An arginine on a loop of the target, a cold-shock protein from Alteromonadales, was the most distinctive residue of this site: the starting antibody Fv held it with both salt bridges and a backbone hydrogen bond. All structures and binding outcomes here were computed, not measured.

Target: MKEEKLMQKKTGIVKWFNAQRGYGFIVSESVDEDIILHHSEIQMDGYRKLNPGDKVTFELDETRKEGISALNVVKI

Starting Fv: VH: QVQLQQSGPELVRPGVSVKISCKGSGHSFTDSDMHWVRQSHVKSLEWIGVIEIKFGLTNYNQRFKGKATMTVDKSSSTAYLELARLTSEDSAIYYCSRLEDEGDFLRLYWGQGTTLTVSS VL: DIMLTQSPLSLPVSLGDQASISCRSSQGFLDDDDELLVEWYLQKPGQSPKLLIYKTSNRLSGVPDRFSGSGSGTDFILKISRVEAEDLGVYYCFQLFNTRLTFGGGTKLEIK

Numbering is sequential along each chain, and heavy and light always refer to the antibody. The arginine, target R21, met heavy D31, D33 and E52. Heavy CDR2 also covered the target's strands around Y23, while the light chain reached target A19, Q20, H39 and the loop from Y47 to K49. Each step was compared with the parent, the best design up to that point.

## Step 1: light F97->W

Light F97, in CDR3, rested against target A19, Y47 and R48. With tryptophan the design ranked about the same, so the parent stayed. The larger ring traded target R48 for Q20, while light CDR1 lost packing on target Y47 and K49. Gains and losses may have cancelled.

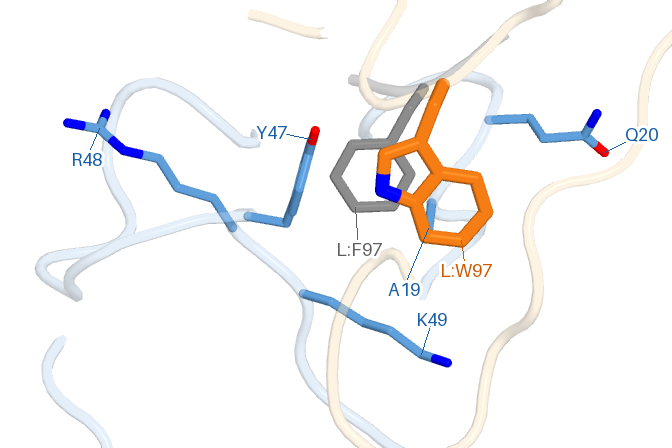
Light F97->W, with the old side chain gray, the new one orange, and target A19, Q20, Y47, R48 and K49 blue. Each close-up shows one of several predicted models, with close polar atoms joined by dashes; the description keeps to bonds found in a majority of the models.

## Step 2: heavy F55->V

In CDR2, heavy F55 lay across target Y23, F25, I36 and E66. Predicted binding hardly changed, and phenylalanine was retained. Valine still touched target Y23 and I36, but heavy E52 lost its salt bridge to target R21. New backbone hydrogen bonds to target R64 possibly compensated.

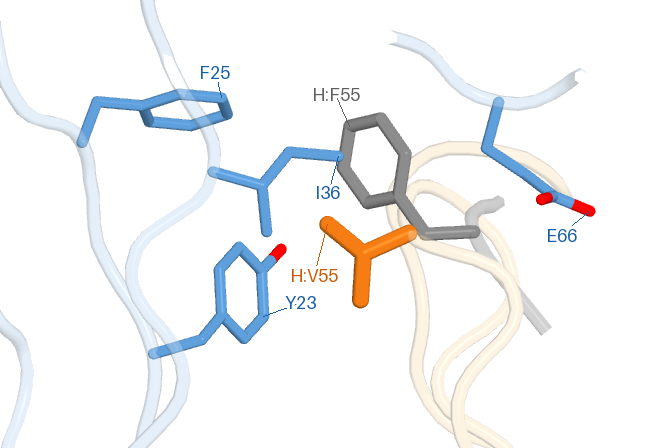
Heavy F55->V beside target Y23, F25, I36 and E66.

## Step 3: light D34->N

Light D34, in CDR1, formed a salt bridge with target K49. Its neutral counterpart ranked level with the parent and was not adopted. Asparagine only grazed the lysine, but light D31 took over the salt bridge, which may explain why the charge was not missed.

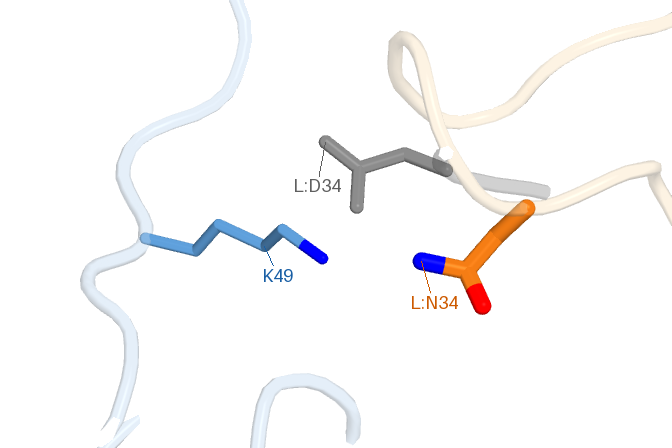
Light D34->N next to target K49.

## Step 4: light Q27->W

Light Q27, also in CDR1, leaned on target Y47. The variant was predicted to bind about as well as the parent, which stayed. Tryptophan touched the same tyrosine and found no further partner, so its extra surface apparently added little.

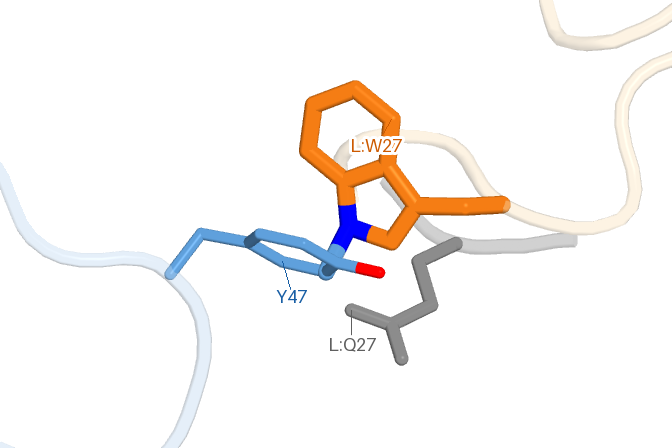
Light Q27->W with target Y47.

## Step 5: light L96->T

Light L96, in CDR3, packed against target Q20. Threonine ranked worse and was dropped. The model gave no reliable pose, so it is only an inference that this shorter, more polar side chain could not reproduce leucine's fit.

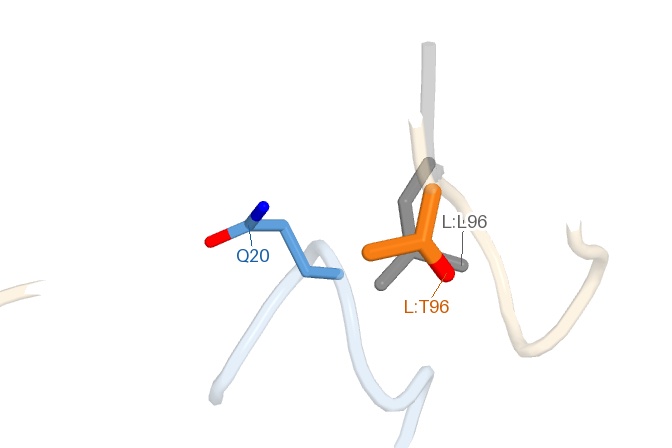
Light L96->T with target Q20.

## Step 6: light N98->L

Light N98, in CDR3, touched target H39 and hydrogen-bonded to the backbone of target R48, while its own backbone bonded to target A19 and H39. The leucine variant was predicted to bind better and became the parent.

Leucine kept the backbone bond to target A19 and settled against target F17, A19, Y47 and R48. Nearby, light Q27 gained a hydrogen bond to target Y47 as other light residues lost their packing there. A medium-sized nonpolar side chain probably suited these aromatic and aliphatic surfaces better than an amide did.

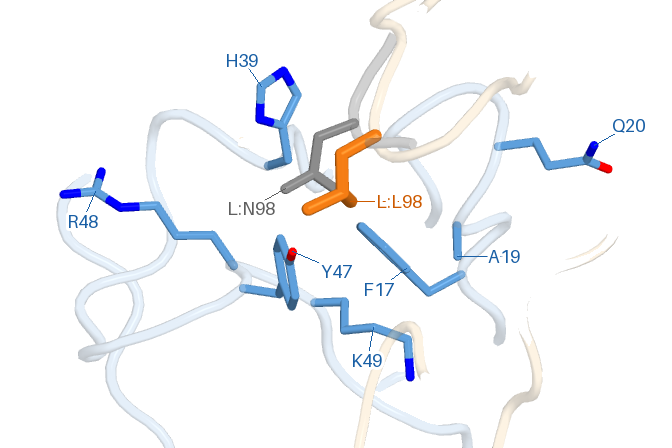
Light N98->L among target F17, A19, Q20, H39, Y47, R48 and K49.

## Step 7: heavy K54->R/G56->L

In CDR2, heavy K54 only brushed target E66, and heavy G56 scarcely reached target R64. Together the substitutions ranked better, and both were carried forward. Arginine remained at the margin, whereas leucine now lay against target E66. That added packing is a plausible cause, but neither substitution was tried alone, so credit belongs to the pair.

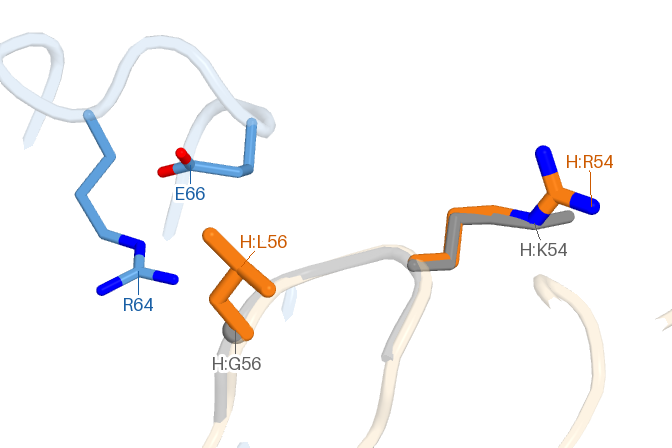
Heavy K54->R/G56->L near target R64 and E66.

## Step 8: heavy L99->Y

Heavy L99, in CDR3, made only glancing contact with target R21. With tyrosine, the design was predicted to bind far worse and was discarded. The ring found no stable target partner. Meanwhile heavy L106 lost its packing on target R21, light L96 on target Q20, and light F97 on target A19, suggesting that the substitution disturbed the loops around it.

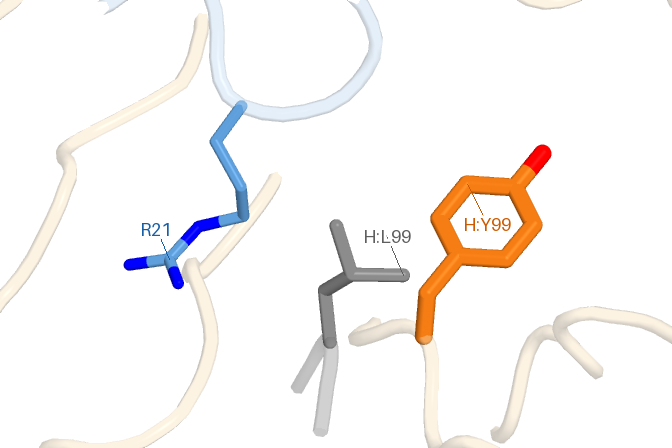
Heavy L99->Y with target R21.

## Step 9: light L98->F

The parent's light L98 contacted target F17, A19, Y47 and R48. Phenylalanine ranked worse, so leucine remained. The ring touched target A19, R48 and K49, giving up F17, Y47 and the backbone bond to A19. It was probably too bulky to sit where leucine had, despite being similarly hydrophobic.

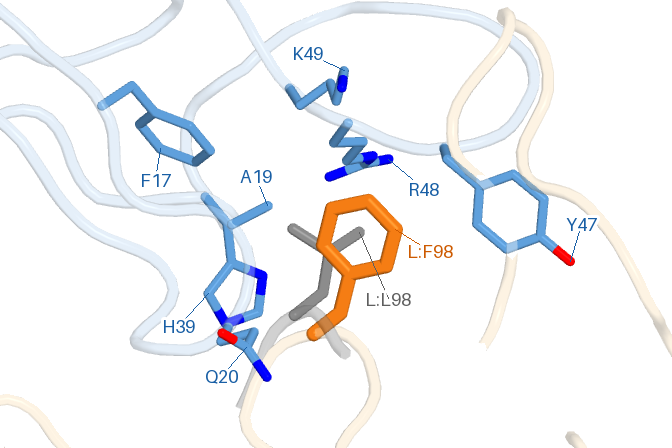
Light L98->F among target F17, A19, Q20, H39, Y47, R48 and K49.

## Step 10: heavy D31->Y/L99->E

Heavy D31, in CDR1, bonded to target R21 through its backbone, and heavy L99 lay at the edge of that arginine. This pair ranked far worse and was rejected. Tyrosine preserved the backbone bond, but glutamate formed no salt bridge. Heavy E52 lost its hold on target R21 and Y23, bonding to target H38 instead, and heavy F55 came off target F25. Step 8 makes the loss of heavy L99 a suspect, although either substitution could have contributed.

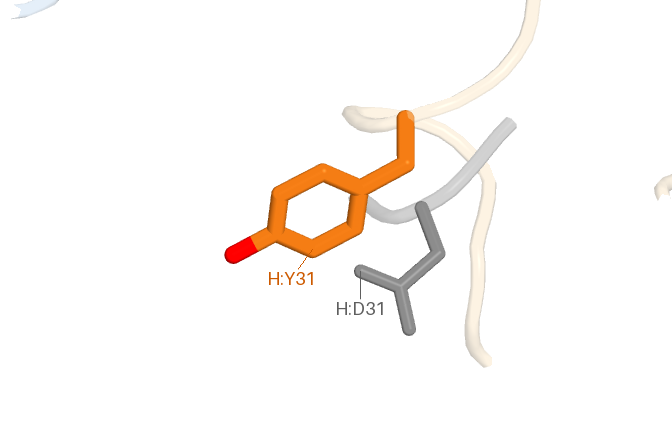
Heavy D31->Y, with no target residue near enough to be drawn.

## Step 11: light L96->F

Here the leucine against target Q20 became an aromatic residue. The result was predicted to bind worse, and the parent stood. Phenylalanine still touched target Q20, and light T99 gained contact with target R21, so the contacts do not explain the decline.

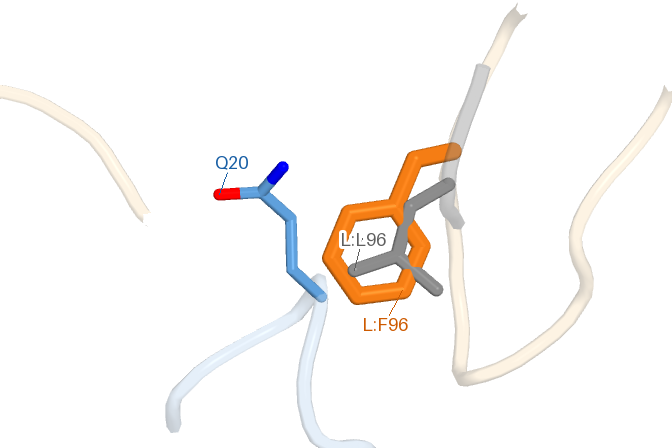
Light L96->F beside target Q20.

## Step 12: heavy S32->K

Heavy S32, in CDR1, had little contact with target R21. Lysine ranked worse and was not kept. It too hardly reached the arginine, leaving no clear explanation in the contacts. A positive charge between heavy D31 and D33 may have made this acidic patch less attractive to target R21.

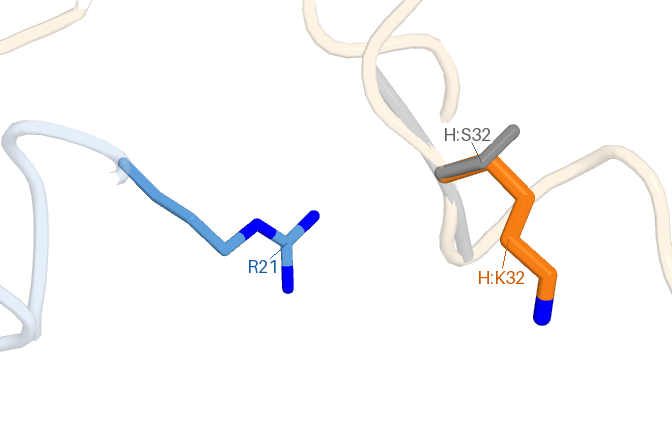
Heavy S32->K near target R21.

## Step 13: light L30->Y

Light L30, in CDR1, skimmed target Y47. The ranking was essentially unchanged, and leucine stayed. Tyrosine made no lasting contact with the target. Light F29 and L37 gained packing on target Y47 and Q20, respectively, without evident benefit.

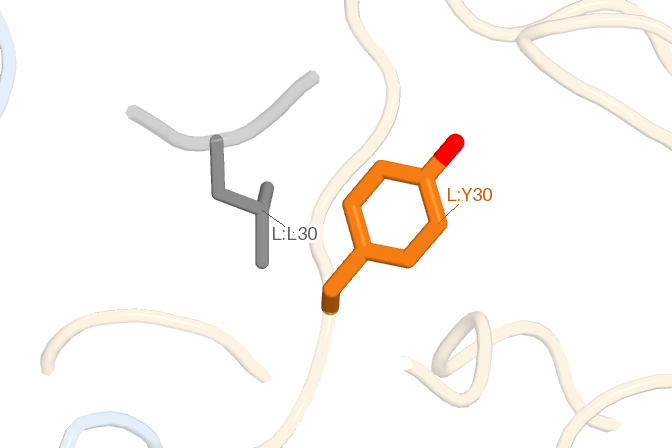
Light L30->Y, with the old binder overlaid on the new pose and no target residue close enough to draw.

## Step 14: light L96->S

This substitution put a small polar residue where leucine had pressed on target Q20. It ranked worse than the parent and was set aside. Serine hydrogen-bonded to target Q20 in place of the packing. With threonine and phenylalanine also behind, the position seemed to need both leucine's shape and its nonpolar character.

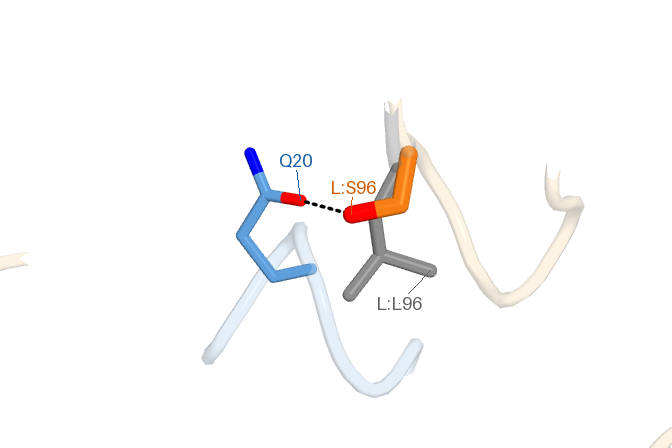
Light L96->S next to target Q20.

## Step 15: light T99->S

Light T99, in CDR3, shared a backbone-to-backbone hydrogen bond with target Q20. The serine variant was predicted to bind better and was kept. It preserved that bond and added one to target H39, against which light L98 now packed as well. Removing threonine's methyl group may have let the hydroxyl and its neighbour approach the histidine.

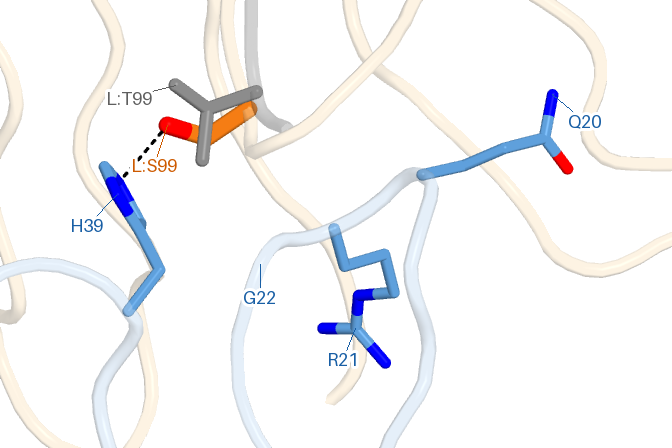
Light T99->S with target Q20, R21, G22 and H39.

The best design overall combined heavy K54->R/G56->L with light N98->L/T99->S. It ranked far better than the start, and its interface was modelled with confidence.

Final Fv: VH: QVQLQQSGPELVRPGVSVKISCKGSGHSFTDSDMHWVRQSHVKSLEWIGVIEIRFLLTNYNQRFKGKATMTVDKSSSTAYLELARLTSEDSAIYYCSRLEDEGDFLRLYWGQGTTLTVSS VL: DIMLTQSPLSLPVSLGDQASISCRSSQGFLDDDDELLVEWYLQKPGQSPKLLIYKTSNRLSGVPDRFSGSGSGTDFILKISRVEAEDLGVYYCFQLFLSRLTFGGGTKLEIK

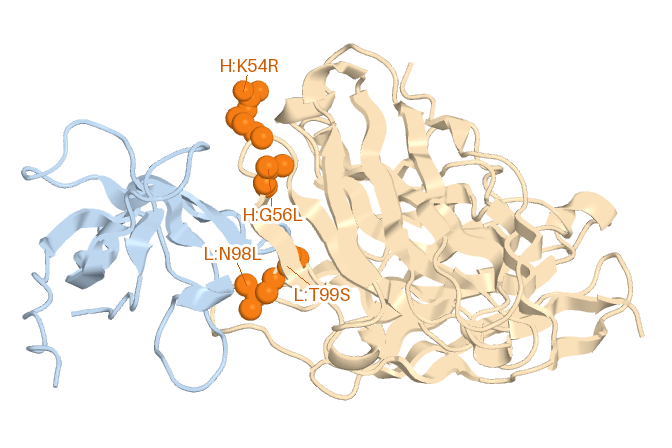
The whole final complex, with the target pale blue, the binder pale orange, and side chains that differ from the start as orange spheres.

Against this target, the predictions favored a closely fitted light CDR3, with backbone bonds to target A19 and Q20. That meant leucine at light 96 against target Q20, leucine at light 98 against target F17, A19, H39 and R48, and serine at light 99 to reach target H39. Light 97 accepted either phenylalanine or tryptophan, and aspartates in light CDR1 paired with target K49.

On the heavy side, the favored design kept acidic D33 and E52 on target R21, with nonpolar heavy F55 and L57 over the target's strands, though valine was tolerated at heavy 55. Arginine at heavy 54 and leucine at heavy 56 were favored as a pair near target E66.

The predictions argued against aromatic rings at light 96 or 98, small polar residues at light 96, and lysine at heavy 32, while larger rings in light CDR1 brought no gain. They also favored leaving heavy L99 alone: it hardly touched the target, yet both variants that replaced it ranked far worse.